# Mutating a minibinder against a Mucorales NAD(P)-binding protein

The target was an NAD(P)-binding protein from Mucorales fungi, and the sequence used may represent just one domain. Its site consisted of a β-strand, the helices on either side and the adjoining loops.

Target sequence: MTGQRLSGKVAIVTGAASGIGFETAVLFAKEGAKVVCADLNEEGTKRTVAKIAEIVGKEGTSVPFKVDVSKEAEVKALVDKAVDTFGKGYRKETRAGKH

Starting minibinder, 81 residues: MTEEEIKEEMIKFLRVIGSKEFKRRYRELEKKYSKYIKPGKPVFVAIYDPEKPGPVEYFVIYSDFEPFDKEAIELIEEMLR

The predicted pose of the binder on its target:
């Protein structure tokens, strides 16, 4: 499939609830990225995630996240969410069950 | 990069774009390129690869005018120093 240029990558997209941010989140998911859809508008991020699942044909490639980026605690929570949800493959624990 | 280094780098980036100083300078940059872009809500993206070591990549995906996007990234990099 052409267009899988972001396969395996994790992206945080701000402004993801509408407009260019929505389009960017969808495009990145179509290119294979796992996407955190970040916006102050929580319901909008949920709609973006639902649209991604519909377009990609499966659930679990993106998550919504309500955030005000001017608030440092919320920024930390956003980053934690991205890594905790999608980023743990880097440290592979994984000899068991392989063959 | 470790998981903690990736988190710290993304946190620093997002703090910059959420700061008053960045918002002020970003708006000045929008005015500089007003013939080529519309002012609006910028889209910022931070991307990393959990399978391969490497720096976090940052993008401004608000405009199709590369000189503006380049200067916006340079502003972010300046403020990260």
């Amino acid at each position: 499939m052409t267009g899988q240029r972001l396969s395996g990558k994790v992206a945080i997209v701000t402004g993801a609830a509408s407009g260019i941010g929505f389009e960017t989140a969808v495009l990145f998911a179509k290119e294979g990225a796992k996407v955190v859809c970040a916006d102050l508008n929580e319901e909008g991020t949920k709609r973006t995630v639902a649209k991604i699942a519909e377009i990609v044909g499966k659930e679990g490639t993106s998550v919504p996240f309500k955030v005000d980026v001017s608030k440092e605690a919320e920024v930390k929570a956003l980053v934690d969410k991205a890594v905790d949800t999608f980023g743990k493959g880097y440290r592979k624990e994984t000899r068991a069950g392989k063959h | 990069m470790t998981e903690e280094e990736i988190k710290e780098e993304m946190i620093k980036f997002l703090r910059v774009i959420g700061s008053k100083e960045f918002k002020r300078r970003y708006r000045e940059l929008e005015k500089k390129y007003s013939k080529y872009i519309k002012p609006g809500k910028p889209v910022f993206v931070a991307i990393y690869d959990p399978e391969k070591p490497g720096p976090v990549e940052y993008f401004v995906i608000y405009s199709d005018f590369e000189p503006f996007d380049k200067e916006a990234i340079e502003l972010i990099e300046e403020m990260l120093r």

The structures were computed, and every effect on binding described here came from a calculation rather than an experiment.

The binder's first strand paired with the target strand running from V10 to T14. Its first helix lay along the target helix bearing E72 to D84, and its second strand reached target T24 and F28 on the other flank. Each trial was built on, and compared with, the best design so far, called the template.

## The first helix and the paired strand

Trial 1 made G18L in the binder's first helix, where glycine had only grazed target V69 and S70. Predicted affinity fell sharply. The leucine rested against target V69, but binder K41 lost its salt bridge to target D39. A bulky side chain here may have shifted the binder, or disturbed a backbone shape that suited glycine.

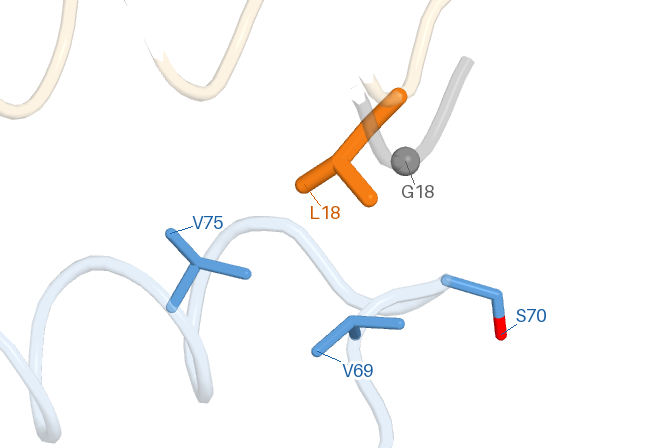
G18L beside target V69, S70 and V75, with the old side chain in gray, the new one in orange and target residues in blue. Here and below, any dashes link polar atoms that lie close in one sampled model; only those that persist from model to model count as bonds in the text.

In trial 2, I11D replaced a helix residue that lay against target K76 and V79. The mutation was predicted to diminish binding. Aspartate hardly reached either residue, and probably put a charge where the target offered mainly hydrocarbon surface.

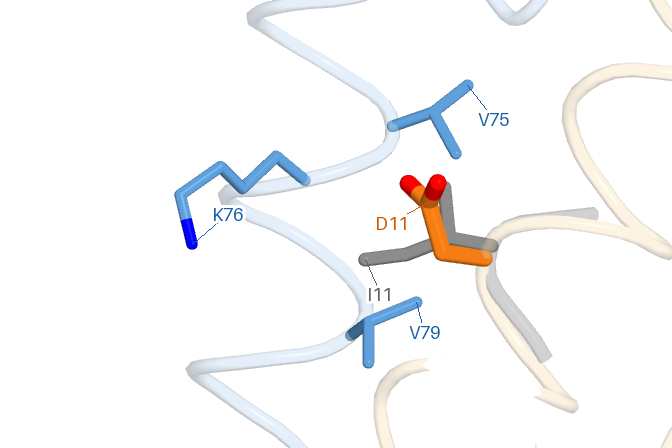
I11D with target V75, K76 and V79.

Trial 3 introduced Y48M in the first strand. The tyrosine had shared a backbone hydrogen bond with target V10 and touched target V10, V83 and G87. The change was predicted to be neutral, and the template stayed. Methionine kept the bond and exchanged target G87 for A82 and Y90, suggesting that a flexible hydrophobic chain could stand in for the ring.

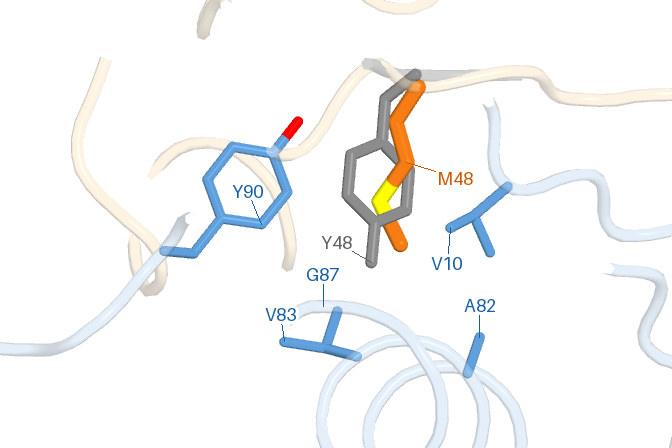
Y48M among target V10, A82, V83, G87 and Y90.

Trial 4, V43I, enlarged a first-strand residue seated on target I20 and G21. The result was a predicted loss. Isoleucine kept both contacts and added target G15, so the extra methyl group may have crowded a spot close to the target's backbone.

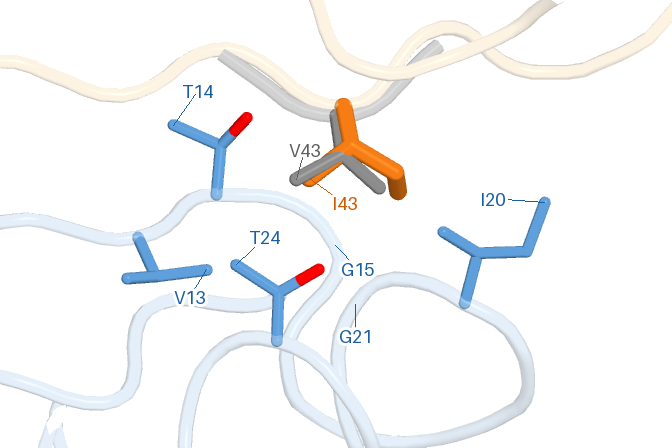
V43I near target G15, I20, G21 and T24.

Trial 5 combined R15H, F44Y, D49Y and E51Y. Binder R15, on the helix, had formed a salt bridge with target E72, and F44 had paired through its backbone with target T14. In the loop after the first strand, D49 had touched target K9, while E51 skimmed target G89 and Y90. Together they were predicted to be deleterious. The tyrosines added packing against target T14, G8 and G89, but the shorter, mostly uncharged histidine lost the salt bridge. That loss may have outweighed the new packing, though no mutation was isolated.

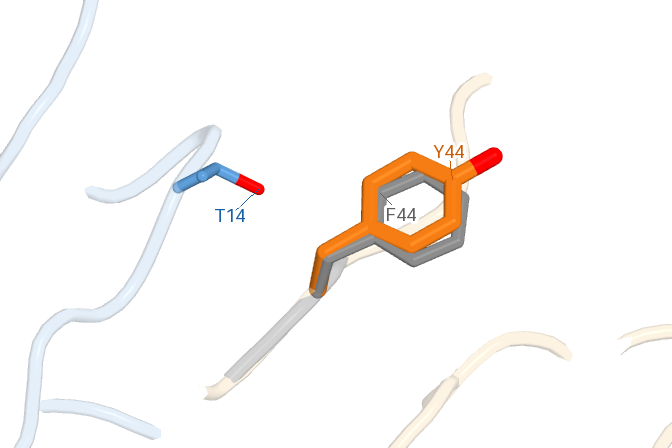
F44Y beside target T14.

In trial 6, V45L altered a strand residue nestled against target V13 and F28. Predicted affinity fell. Leucine also reached target T24, and binder D49 switched from packing against target K9 to a salt bridge with it. Valine's compact, β-branched shape probably suited the paired strand better.

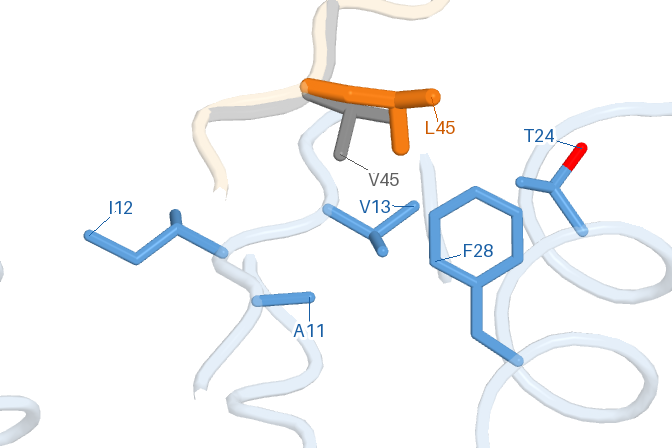
V45L with target V13, T24 and F28.

Trial 7 made F44M, at the residue whose backbone was hydrogen-bonded to target T14. This was predicted to diminish binding. The bonds survived, and binder R15 now sat near the like charge of target K76, but the contacts at position 44 did not explain the result.

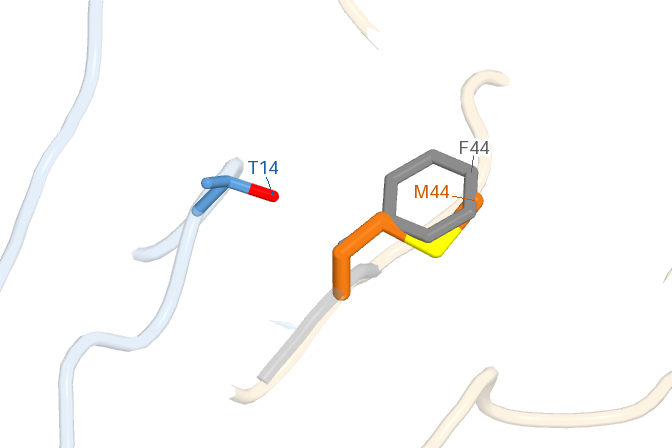
F44M next to target T14.

## The loop after the first strand, with the helix and sheet

Trial 8 put P50S in the binder's loop, where proline had leaned on target V10 and G87. Predicted affinity rose, and this became the template. Serine formed hydrogen bonds to the backbone of target G8, while binder D49 gained a salt bridge with target K9 and binder E51 met target G8. Unlike proline, serine has a backbone NH and a hydroxyl, and it may have let the strand pairing extend into the loop.

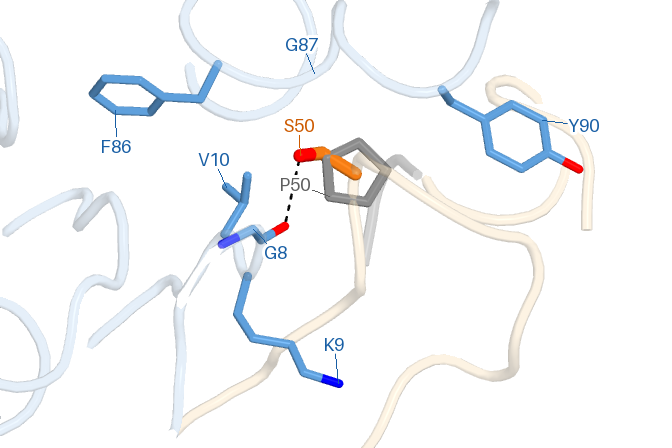
P50S among target G8, K9, V10 and G87.

Trial 9 placed G18L on the new template, whose glycine still only brushed target V69 and S70. A large predicted loss followed. As in trial 1, leucine met target V69 and binder R15 came near target K76, strengthening the inference that bulk here disturbed the seating of the helix.

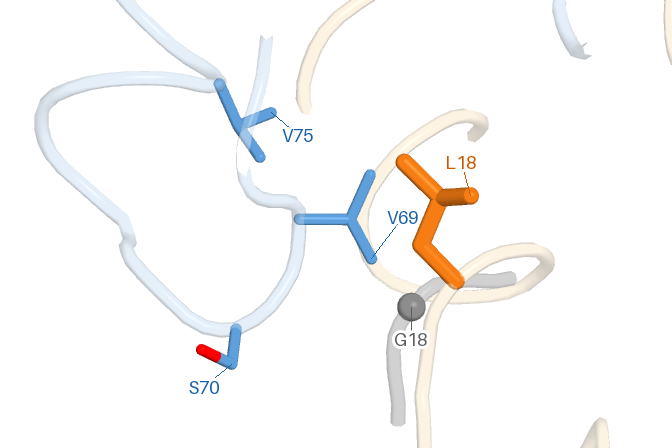
G18L with target V69, S70 and V75.

Trial 10 brought together L14F, F44M, D49S and E51Y. Binder L14, on the helix, had contacted target V75 and L78, F44 had paired with target T14, D49 had bridged to target K9, and E51 had touched target G8. The set was predicted to be strongly deleterious. F14 traded target L78 for I12 and T14, M44 and Y51 kept their predecessors' contacts, and S49 lost the salt bridge. F44M, unfavorable alone, plausibly contributed, as might the lost charge.

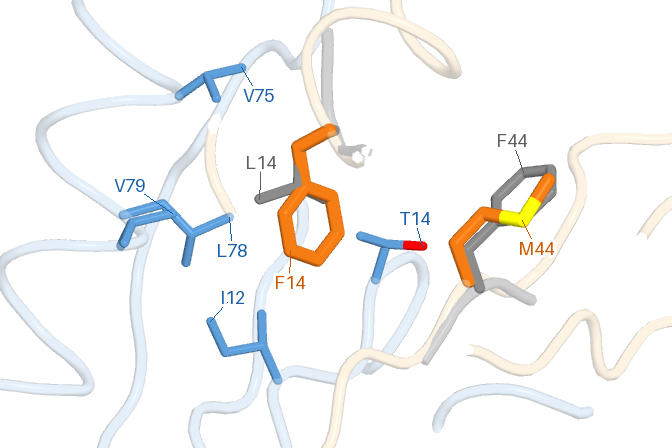
L14F and F44M with target I12, T14, V75, L78 and V79.

Trial 11 made V43L, V45A, D49E and S50H. The two valines had covered target I20, G21, V13 and F28, while D49 and S50 had engaged target K9 and G8. Predicted affinity fell steeply. Binder L43 added target T24, A45 lost target V13, and E49 retained the salt bridge. H50 kept the backbone pairing with target G8 and reached target V10 and F86. Crowding at position 43 and a cavity at 45 were plausible causes, but could not be separated from the loop changes.

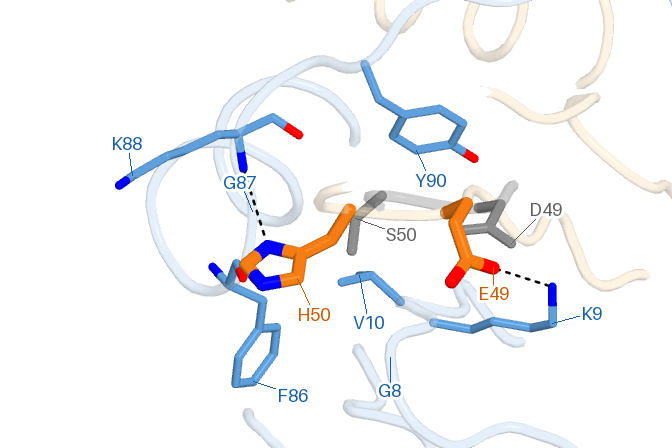
S50H and D49E near target G8, K9, V10 and F86.

Trial 12 combined V43A, I47N, S50P and F59K. Binder V43 had touched target I20 and G21, I47 had lain against target K9, A11 and F28, and S50 had bonded to target G8. F59, on the second strand, had no lasting target contact. The combination was predicted to boost binding, and all four mutations entered the template.

Binder A43 kept only target I20, N47 kept only target A11, and the restored proline gave up the bonds to target G8 for packing on V10, G87 and K88. Binder K59 now lay against target F28, F44 packed against target T14, and E57 replaced D49 as the salt-bridge partner of target K9. Less bulk at position 43 may have let the sheet settle differently, with lysine's long hydrocarbon stem covering the target's ring, but the gain belonged to the set.

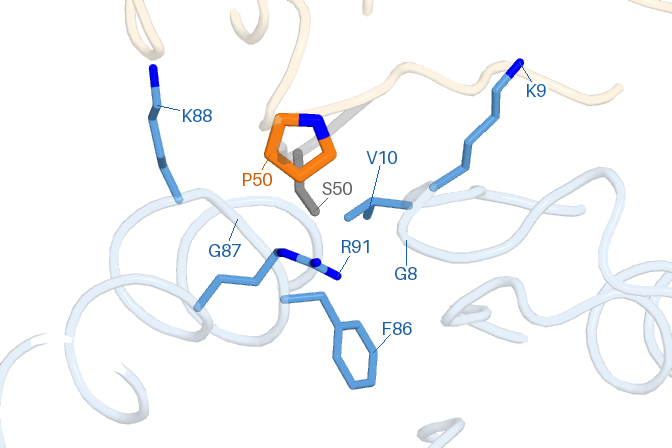
S50P with target G8, V10, G87 and K88.

## Across the sheet and the helix face

Trial 13 introduced I11D, A46M, N47I and I61V. Binder I11 had covered target V75, K76 and V79, and A46 had paired with the backbone of target I12. N47 had touched target A11, and I61, on the second strand, target I20 and T24. The predicted loss was large. M46 added packing on target I12 and I47 regained target K9 and F28, but D11 barely met the target helix, V61 lost target T24, and binder E57 lost its salt bridge. Given trial 2, I11D probably bore part of the cost.

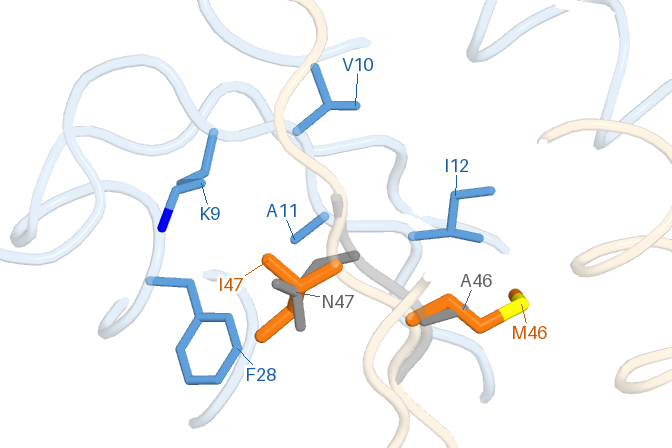
N47I and A46M with target K9, A11, I12 and F28.

In trial 14, K59S shortened the lysine lying on target F28. Predicted affinity held about level, and the template kept K59. Serine made no persistent contact, while binder I17 took over from F44 in packing against target T14. The lysine's contact therefore seemed dispensable, and unlikely to explain trial 12 alone.

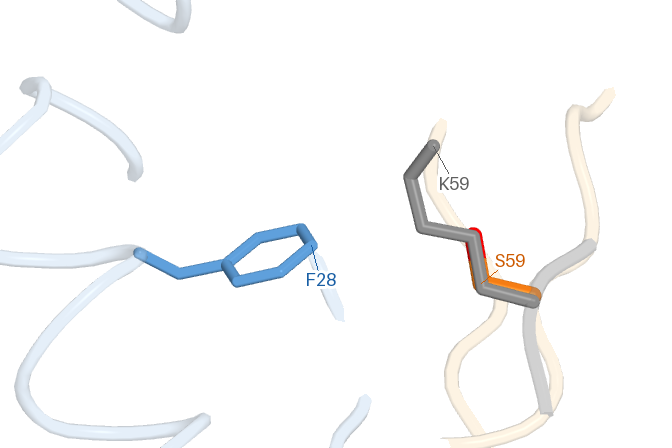
K59S beside target F28.

Trial 15 made M10V in the binder's helix, where methionine had rested on target V79. This was predicted to diminish binding greatly. Valine still touched that residue, but binder K7 lost its salt bridge to target D84, and binder F44 and Y48 lost packing on target T14 and V83, respectively. A short, β-branched residue is less at home in a helix, and may have altered how helix and strand sat together.

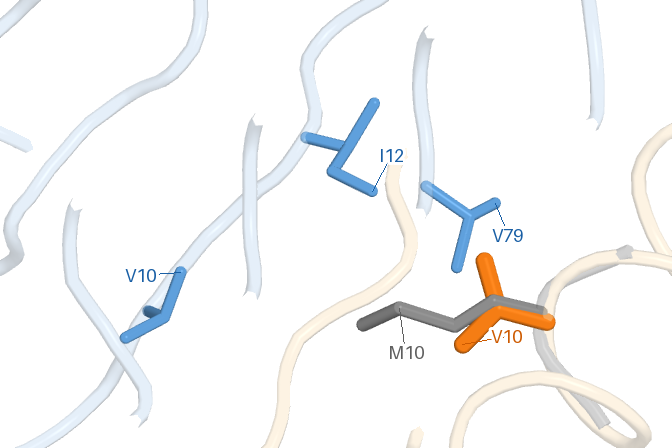
M10V with target V10, I12 and V79.

Trial 16, A46G, removed the methyl group from the strand residue paired with target I12. It was predicted to be deleterious. The backbone bond remained, but binder F44, Y48 and K59 lost packing against target T14, V83 and F28, respectively. Glycine's flexibility probably loosened the sheet.

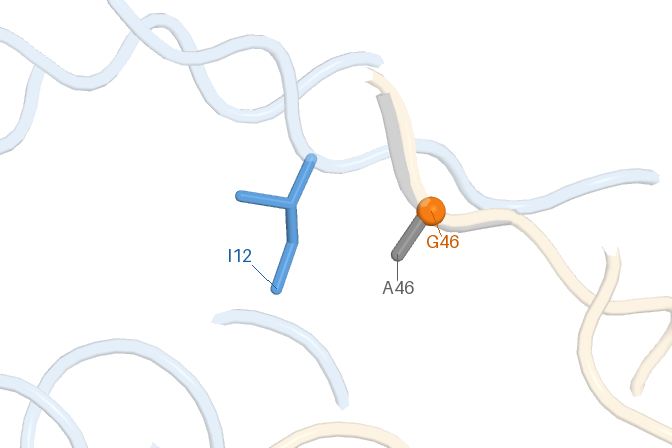
A46G opposite target I12.

## Outer loops and the first helix

Trial 17 placed Y62K in the loop after the second strand, where tyrosine had only skimmed target I20. It gave a predicted gain and was carried into the template. Lysine was just as marginal a neighbor of target I20, and binder K41 lost its packing on target G15, so the contacts offered no explanation. A charged residue may simply have suited this peripheral position better.

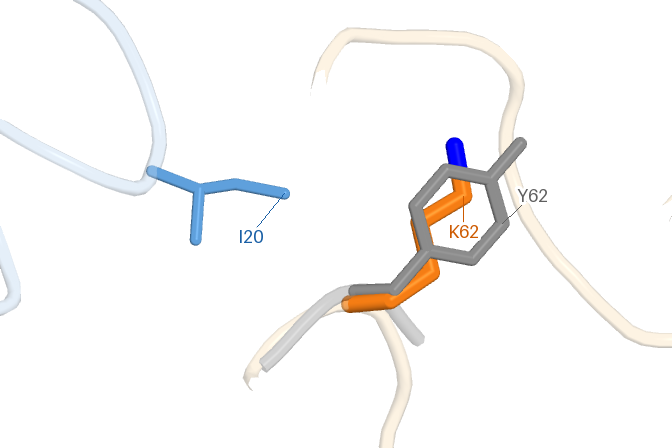
Y62K near target I20.

Trial 18 made P53K at a loop position with no sustained target contact. Predicted binding was essentially unchanged, and the mutation was not kept. Lysine also stayed clear of the target, which probably accounted for the indifference. Elsewhere, binder M10 reached target I12, and binder E3 lost a hydrogen bond to target K88.

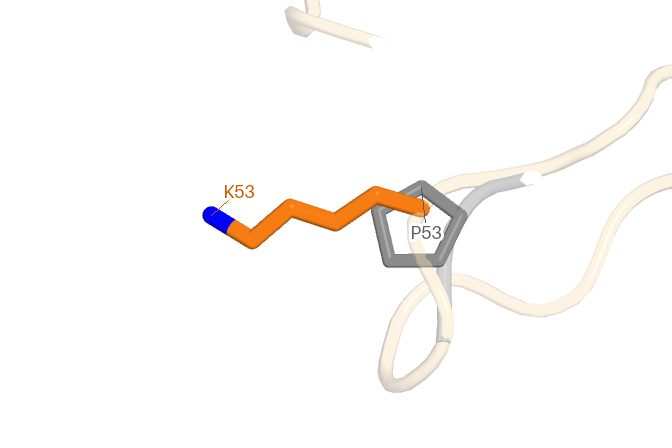
P53K, with no target residue near enough to be drawn.

Trial 19 tested L14F alone, replacing the leucine set against target V75 and L78. The mutation was predicted to be neutral, so leucine stayed. Phenylalanine kept target V75 and exchanged L78 for I12 and T14, apparently an even trade. This suggested that L14F was not the main problem in trial 10, although the template had since changed.

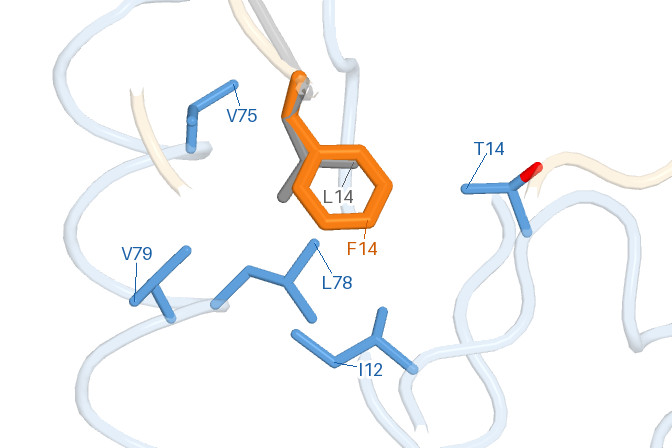
L14F among target I12, T14, V75, L78 and V79.

## The interface as a whole

The best design was the template from trial 17, with a large predicted gain in binding over the start. It carried V43A, I47N, F59K and Y62K, with position 50 back at proline.

Final sequence: MTEEEIKEEMIKFLRVIGSKEFKRRYRELEKKYSKYIKPGKPAFVANYDPEKPGPVEYKVIKSDFEPFDKEAIELIEEMLR

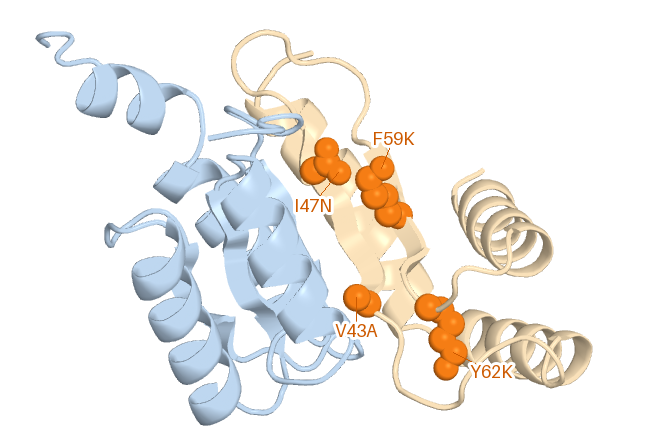
The whole final complex, with the target in pale blue, the binder in pale orange and side chains that differ from the start as orange spheres.

The predictions favored a binder that extended the target's strand into a sheet, with binder positions 44, 46 and 48 hydrogen-bonded to the backbone of target T14, I12 and V10. They preferred phenylalanine to methionine at 44, valine to leucine at 45 and alanine to glycine at 46, while 48 accepted tyrosine or methionine. A small residue at 43 and asparagine at 47 were favored only as part of a set. In that arrangement, binder I61 covered target I20 and T24, and binder E57 paired with target K9.

On the helix, the favored pattern was a hydrophobic face against target V75, L78 and V79, with methionine at 10, isoleucine at 11 and leucine or phenylalanine at 14. Binder K7 and R15 flanked it with salt bridges to target D80, D84 and E72, though neither was mutated alone. At the rim, lysine was preferred to tyrosine at 62. The predictions argued most strongly against replacing G18 with leucine or M10 with valine, and also against aspartate at 11 or extra bulk at 43 and 45, even when a larger side chain touched more of the target.